Reading a nanobody interface with SixA

The target is phosphohistidine phosphatase SixA from an unclassified Colwellia: MRIFVMRHGQAQAMAPSDKGRELTAVGQGEAEIMAKKLVHQKEHFDAIFVSPYVRAQQTAKIVKNILATTTTLTTLEFITPEDSAQQMHNYIDVTFIDNAQANVLIVSHMPLVCYLVEEFTCGQHAPLFETASIAVIDYDISTAKGRLVSHTTPNSL

The starting binder is a nanobody (VHH) of 118 residues: QVQLQESGGGLVQAGGSLRLSCAASGSTSSIYLMGWYRQAPGKEREFVAAILPDGLTNYADSVKGRFTISRDNAKNTVYLQMNSLKPEDTAVYYCAVRSYGPSAYLYWGQGTQVTVSS

The two are predicted to dock like this:
Amino acid sequence: MRIFVMRHGQAQAMAPSDKGRELTAVGQGEAEIMAKKLVHQKEHFDAIFVSPYVRAQQTAKIVKNILATTTTLTTLEFITPEDSAQQMHNYIDVTFIDNAQANVLIVSHMPLVCYLVEEFTCGQHAPLFETASIAVIDYDISTAKGRLVSHTTPNSL
Amino acid sequence: QVQLQESGGGLVQAGGSLRLSCAASGSTSSIYLMGWYRQAPGKEREFVAAILPDGLTNYADSVKGRFTISRDNAKNTVYLQMNSLKPEDTAVYYCAVRSYGPSAYLYWGQGTQVTVSS
């Protein structure tokens, strides 16, 4: 299966609460750039998982709309900034045990997105994410081993 | 190493019920995913159901609403309650578990026969 790990777009520096911080106009543009790259690559997702935080929700909605997909956004309460990468790994394994060819998108935050890549690659990679960056992992659910395929930013090709 | 012992298979009429059990022994402290697969004569082994320690489950579409997976974490035991059984459910049912570690490992039971007569 392929796992796409995406950091939310640029968000407001200040808001009444961290959970409520919204994307900036720049952050919306970053998400649009990355969504257009996914369209050009003809990517399709069987599932889209997203943090409950406003900035992640907004990022995922932009991607879904530009992909013009009917795939439901599934909010997971355990993919917030301070949550466990191992818990998400377990969730992927149980959820996709019968669909080893699935493509999934995970929209989350630093530092968790870094640890997700580390978790799915058996400790081989722990990249820093720019806002709206996407890491792609070729994950073999039968062996629980993954390989980092790419890591792209809004400013890269 | 992990050893798996299935029980509860047998012969049942269509519309009947069976409960399978699988007890894990050995190096069980790292087990996180427990589940069931089945293999009918002349077919490939197929997924039936799986469960995490926190109770999160997944089912094959063919068994949703009829089968219920559960686990007892203290006993390292997984159960499959099979209701409204059909002749197409006839198979050898295998217990499977996955453990944590640098090399996640999948362990298999010997299997238990389930036969559903029409």

The site on the target combines a helical stretch from Q86 to T95, the adjoining loop residues I97 and D98, and a segment from I141 to A144. All three nanobody CDRs reach it, as does framework residue F47. Numbering runs sequentially along each chain, without an antibody scheme.

All structures and binding changes here come from a computational model, not from measurement. Each design is built on, and compared with, the baseline, meaning the best design so far.

What does N58W, in the binder's CDR2, do to binding?

Prediction: It causes a large predicted loss. N58 hydrogen-bonds to the backbone of target V94 and T95 and rests against V94, whereas the tryptophan variant cannot be placed reliably. A bulky indole probably cannot reproduce the amide's bonding geometry.

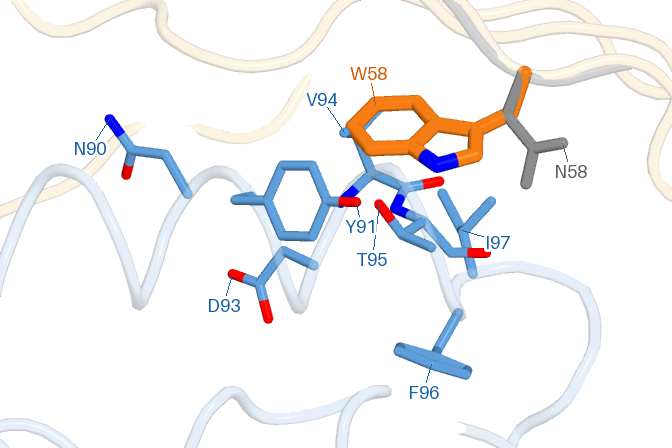
N58W laid onto the baseline pose near target V94 and T95, with the old side chain gray, the new one orange and target residues blue. Here and below, any dashes link polar atoms that lie close in one sampled model; the text follows the consensus of the predictions, so the two can differ.

How does Y100N, in CDR3, compare with the baseline?

Prediction: It is inferior by the score. Y100 lies against target Q86 and N90 and hydrogen-bonds to N90; with asparagine, the binding pose is uncertain. Asparagine keeps polar groups but may offer too little reach and surface.

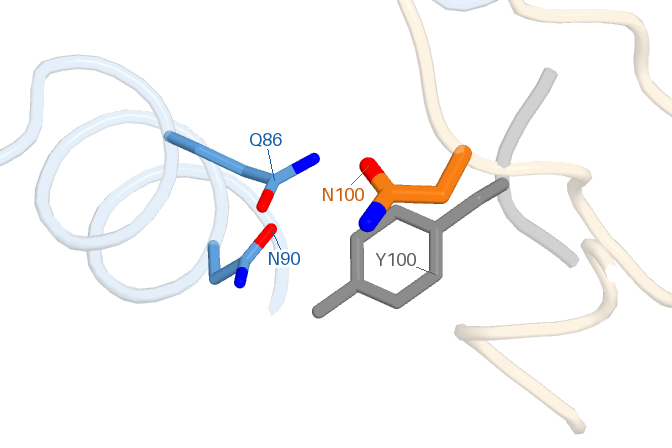
Y100N beside target Q86 and N90.

What follows from L52H, in CDR2?

Prediction: The modelled interface deteriorates sharply. L52 nestles against target N90 and V94, and the histidine variant has no dependable pose. A flat, polar ring is probably a poor partner for valine's methyl groups.

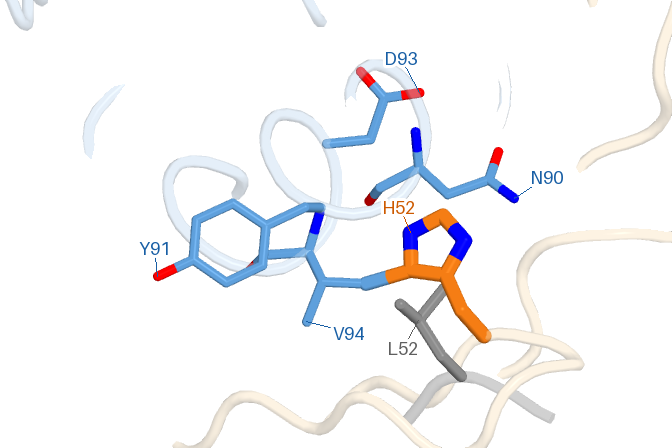
L52H near target N90 and V94.

How does L52Y fare at the same position?

Prediction: It scores far below the baseline. The model cannot settle on a complex, so leucine's contacts with target N90 and V94 have no clear replacement. Tyrosine offers hydrophobic surface, but its long, rigid side chain may crowd the helix.

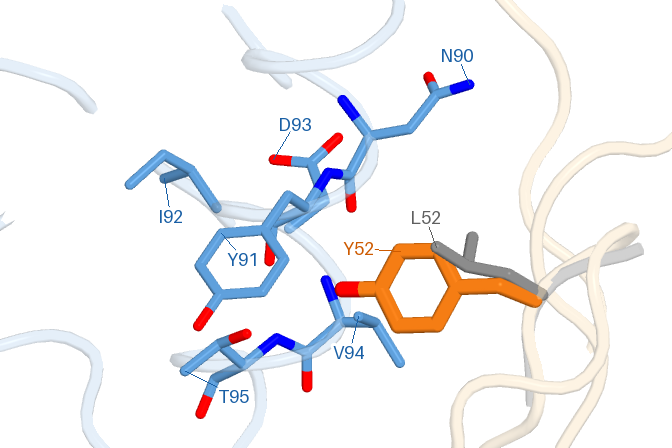
L52Y laid onto the baseline pose near target N90 and V94.

What is the effect of L33R, in CDR1?

Prediction: This mutation is predicted to impair binding severely. L33 makes a hydrophobic contact with target V94, while the arginine variant finds no convincing position. Although the acidic target D93 is nearby, a long, charged side chain seems ill suited to covering valine.

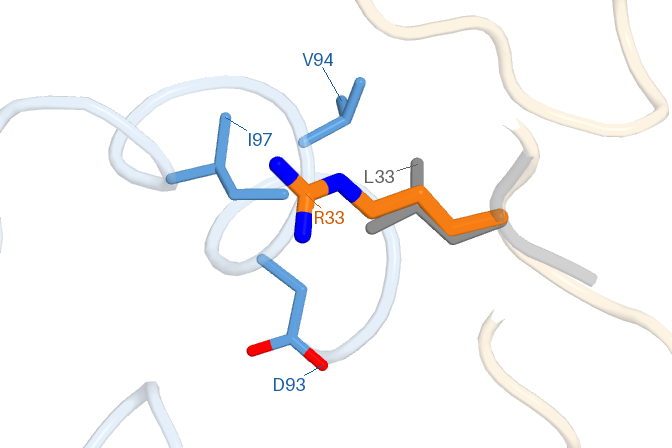
L33R laid onto the baseline pose near target D93, V94 and I97.

Where does R98S, in CDR3, leave the design?

Prediction: It is far inferior by the score. R98 hydrogen-bonds to the backbone of target loop residues I141 and S142, and with serine the pose becomes unreliable. Serine can donate a hydrogen bond but is probably too short to reach that loop.

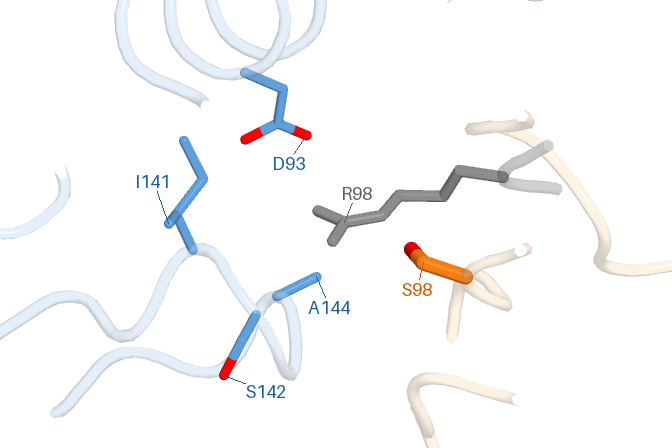
R98S near target D93, I141, S142 and A144.

What happens with L106Q, toward the end of CDR3?

Prediction: There is a large predicted gain, and Q106 joins the baseline. L106 has no consistent contact with the target, and glutamine only grazes target S142. A polar group may suit this edge of the site, but so faint a contact does not explain the size of the gain.

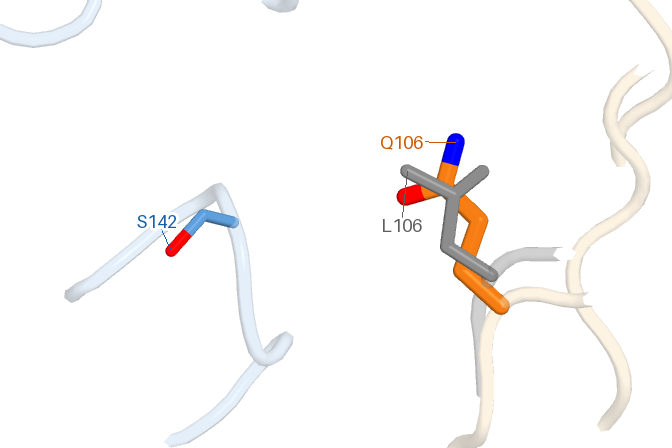
L106Q beside target S142.

With Q106 in place, how does N58L in CDR2 perform?

Prediction: It scores far below the baseline, and its pose is uncertain. Leucine is close to asparagine in size, but its side chain cannot hydrogen-bond to the backbone of target V94 and T95. Together with N58W, this suggests that the position needs polar bonding more than hydrophobic bulk.

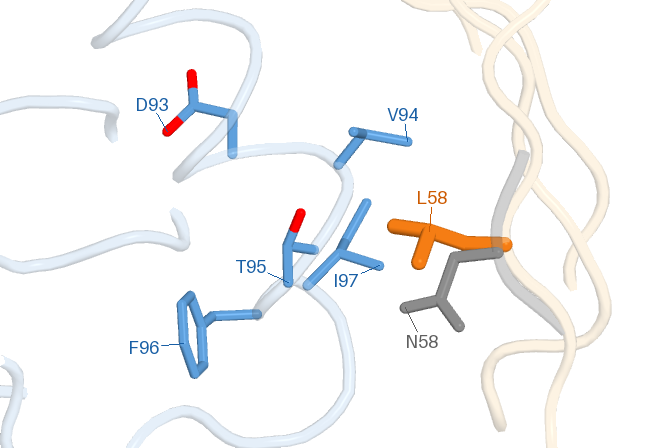
N58L laid onto the baseline pose near target V94 and T95.

What does S99R, in CDR3, do to the score?

Prediction: The score is essentially unchanged, and the baseline keeps S99. Neither serine nor arginine makes lasting contact with the target, which probably explains why the added size and charge matter so little.

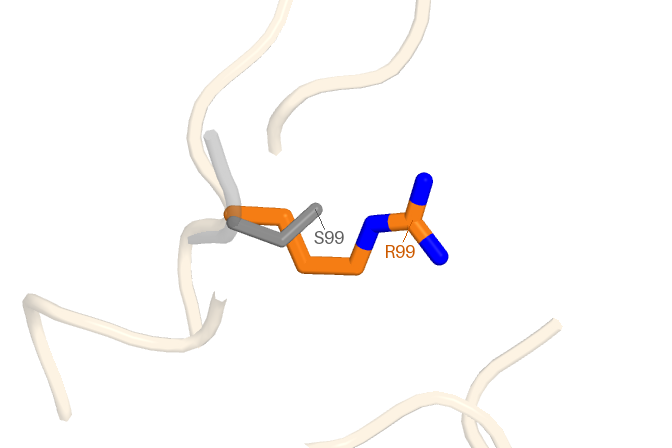
S99R, with no target residue close enough to be drawn.

How does Y100L, in CDR3, turn out?

Prediction: The modelled interface deteriorates greatly, leaving no trustworthy pose. Leucine's side chain cannot supply tyrosine's hydrogen bond to target N90, nor a flat face for Q86. The loss exceeds that of Y100N, suggesting that these polar neighbours prefer a polar partner.

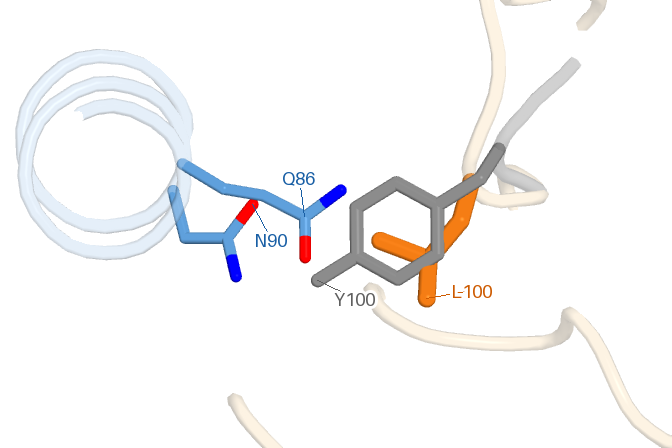
Y100L laid onto the baseline pose near target Q86 and N90.

What comes of L52F, in CDR2?

Prediction: The result is a large predicted loss. Leucine's fit against target N90 and V94 gives way to an ill-defined complex. Phenylalanine is nonpolar, so the difficulty with rings here probably involves shape as well as polarity.

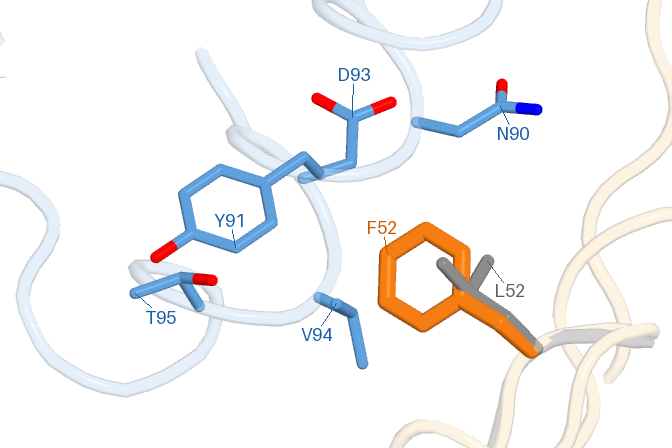
L52F laid onto the baseline pose near target N90 and V94.

And how does L52K compare?

Prediction: Lysine is predicted to impair binding greatly, and the model cannot place the binder with assurance. Though flexible, lysine lacks leucine's branching and would probably bring an unpaired charge toward target N90 and V94.

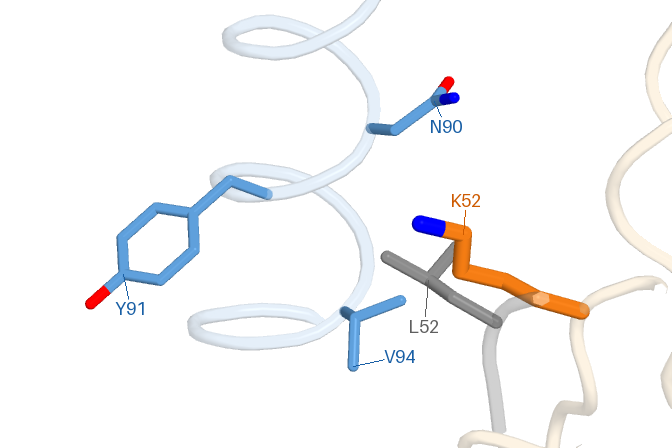
L52K near target N90, Y91 and V94.

What does Y100H, in CDR3, bring?

Prediction: It is far superior by the score, and H100 is carried forward. Histidine keeps the contact with target Q86 and the hydrogen bond to N90, but no longer lies flush against N90. Binder Y32 also gains contact with target D93. A compact polar ring may fit better than tyrosine while combining the flat surface and hydrogen bonding that asparagine and leucine do not offer together.

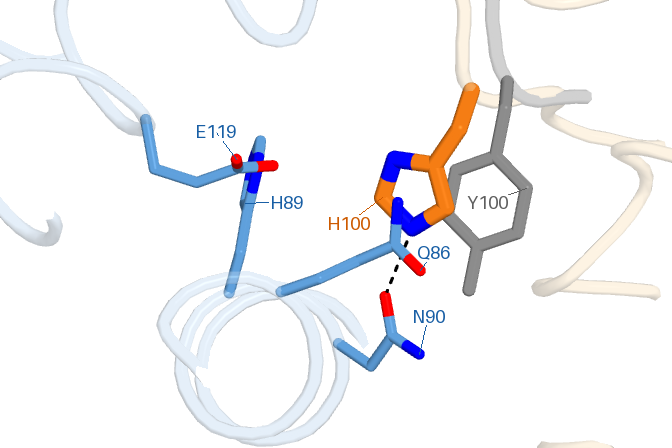
Y100H among target Q86, H89, N90 and E119.

What is the outcome of R98F, in CDR3?

Prediction: This design falls far below the baseline by the score. In the current baseline, R98 forms a salt bridge with target D93 as well as bonding to the I141 and S142 backbone. Phenylalanine can do neither, and its pose is doubtful, so bulk alone seems no substitute for arginine.

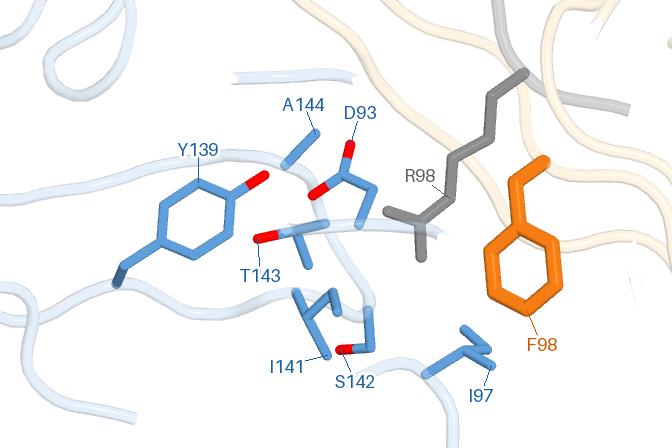
R98F near target D93, I141 and S142.

How do Y32F in CDR1 and A50T in CDR2 fare together?

Prediction: The pair brings a large predicted loss, with no reliable pose. Y32 sits against target N90 and D93 and hydrogen-bonds to D93, while A50 just brushes target V94. Removing the tyrosine hydroxyl may break that bond, and threonine may crowd V94, but their effects cannot be separated.

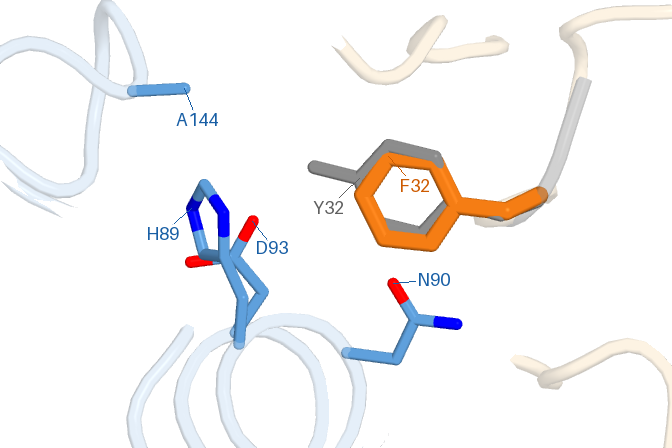
Y32F laid onto the baseline pose near target N90 and D93.

What happens with L52A, in CDR2?

Prediction: It is much inferior by the score. Alanine only skims target N90 and V94, where leucine fits snugly. Binder L33 gains contact with target D93, but H100 loses its hydrogen bond to target N90. Shrinking this side chain probably leaves a gap and unsettles neighbouring contacts.

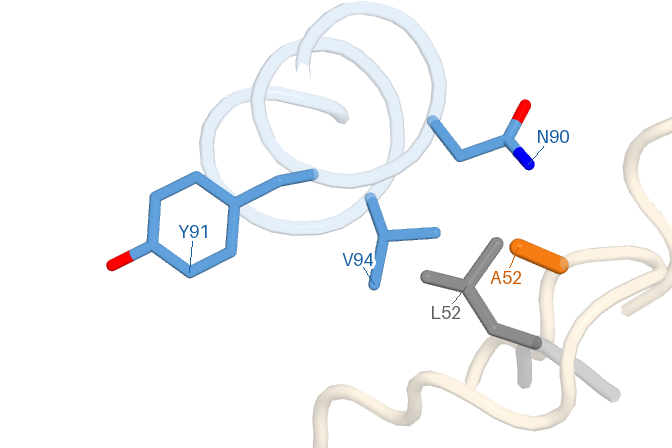
L52A near target N90, Y91 and V94.

What do L52I in CDR2 and G101T in CDR3 do in combination?

Prediction: The modelled interface improves, and both mutations enter the baseline. Isoleucine preserves leucine's contacts with target N90 and V94, consistent with a need for a branched aliphatic side chain of this size. Neither G101 nor T101 touches the target consistently, but binder H100 gains contact with target H89 and a hydrogen bond to E119, in another helix. Threonine might restrain CDR3, though neither mutation can be credited alone.

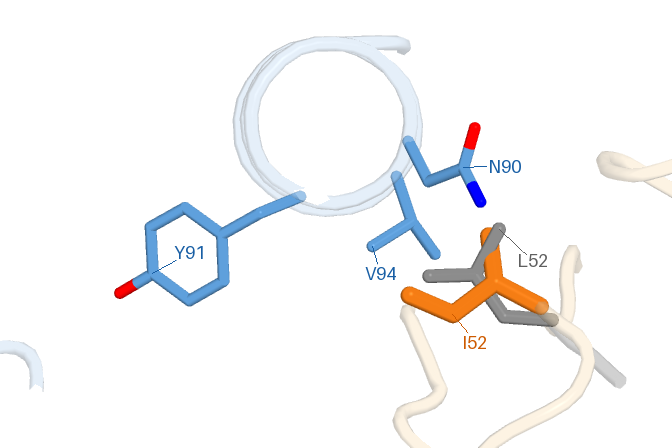
L52I against target N90 and V94, with Y91 nearby.

How does the pairing of L33Y in CDR1 and R98Y in CDR3 score?

Prediction: It scores far below the baseline, and the complex is poorly defined. L33 covers target V94, while R98 pairs with target D93 and bonds to the I141 and S142 backbone. Tyrosine may be too bulky at 33 and lacks the charge at 98. Either could account for the loss, as each position also scores poorly with other replacements.

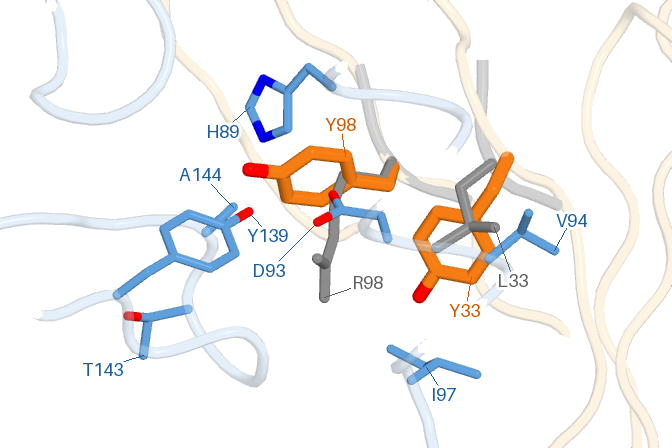
R98Y and L33Y laid onto the baseline pose near target D93, V94 and A144.

The best design overall carries L52I, Y100H, G101T and L106Q. It scores far above the starting nanobody and has a confidently predicted interface: QVQLQESGGGLVQAGGSLRLSCAASGSTSSIYLMGWYRQAPGKEREFVAAIIPDGLTNYADSVKGRFTISRDNAKNTVYLQMNSLKPEDTAVYYCAVRSHTPSAYQYWGQGTQVTVSS

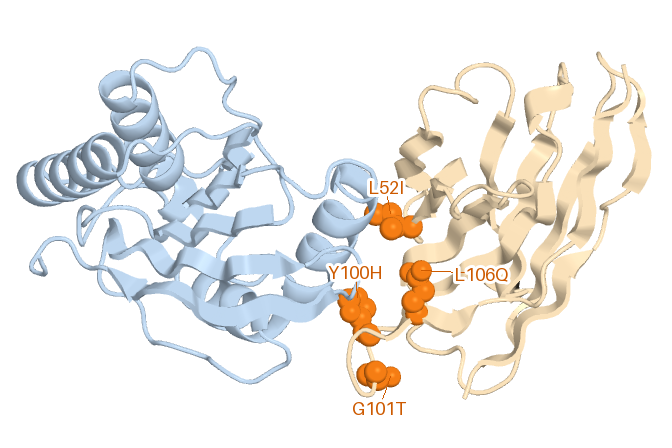
The final complex, with the target pale blue, the binder pale orange and side chains that differ from the start as orange spheres.

The predictions favor a close aliphatic fit around target V94. Binder L33, I52 and L56 gather there, with L56 also meeting target Y91, while binder F47 lies against target I97 and D98. Positions 47 and 56 are untested. Position 52 appears to need leucine or isoleucine; rings, lysine and alanine all bring large predicted losses. At 33, leucine is favored over arginine.

Around this patch, the predictions favor specific polar partners: N58 for the target V94 and T95 backbone, and R98 for target D93 and the I141 and S142 backbone. Binder Y32 also bonds to D93, although its contribution is not isolated. Histidine is the preferred residue tried at 100, where it contacts target Q86 and H89 and bonds to N90 and E119. Glutamine is favored over leucine at 106, for reasons the contacts leave unclear, and T101 is supported only alongside I52.

By these predictions, the changes to avoid are charge or aromatic bulk against target V94, a gap at binder position 52, and the loss of polar side chains that bond to the target's backbone or to N90.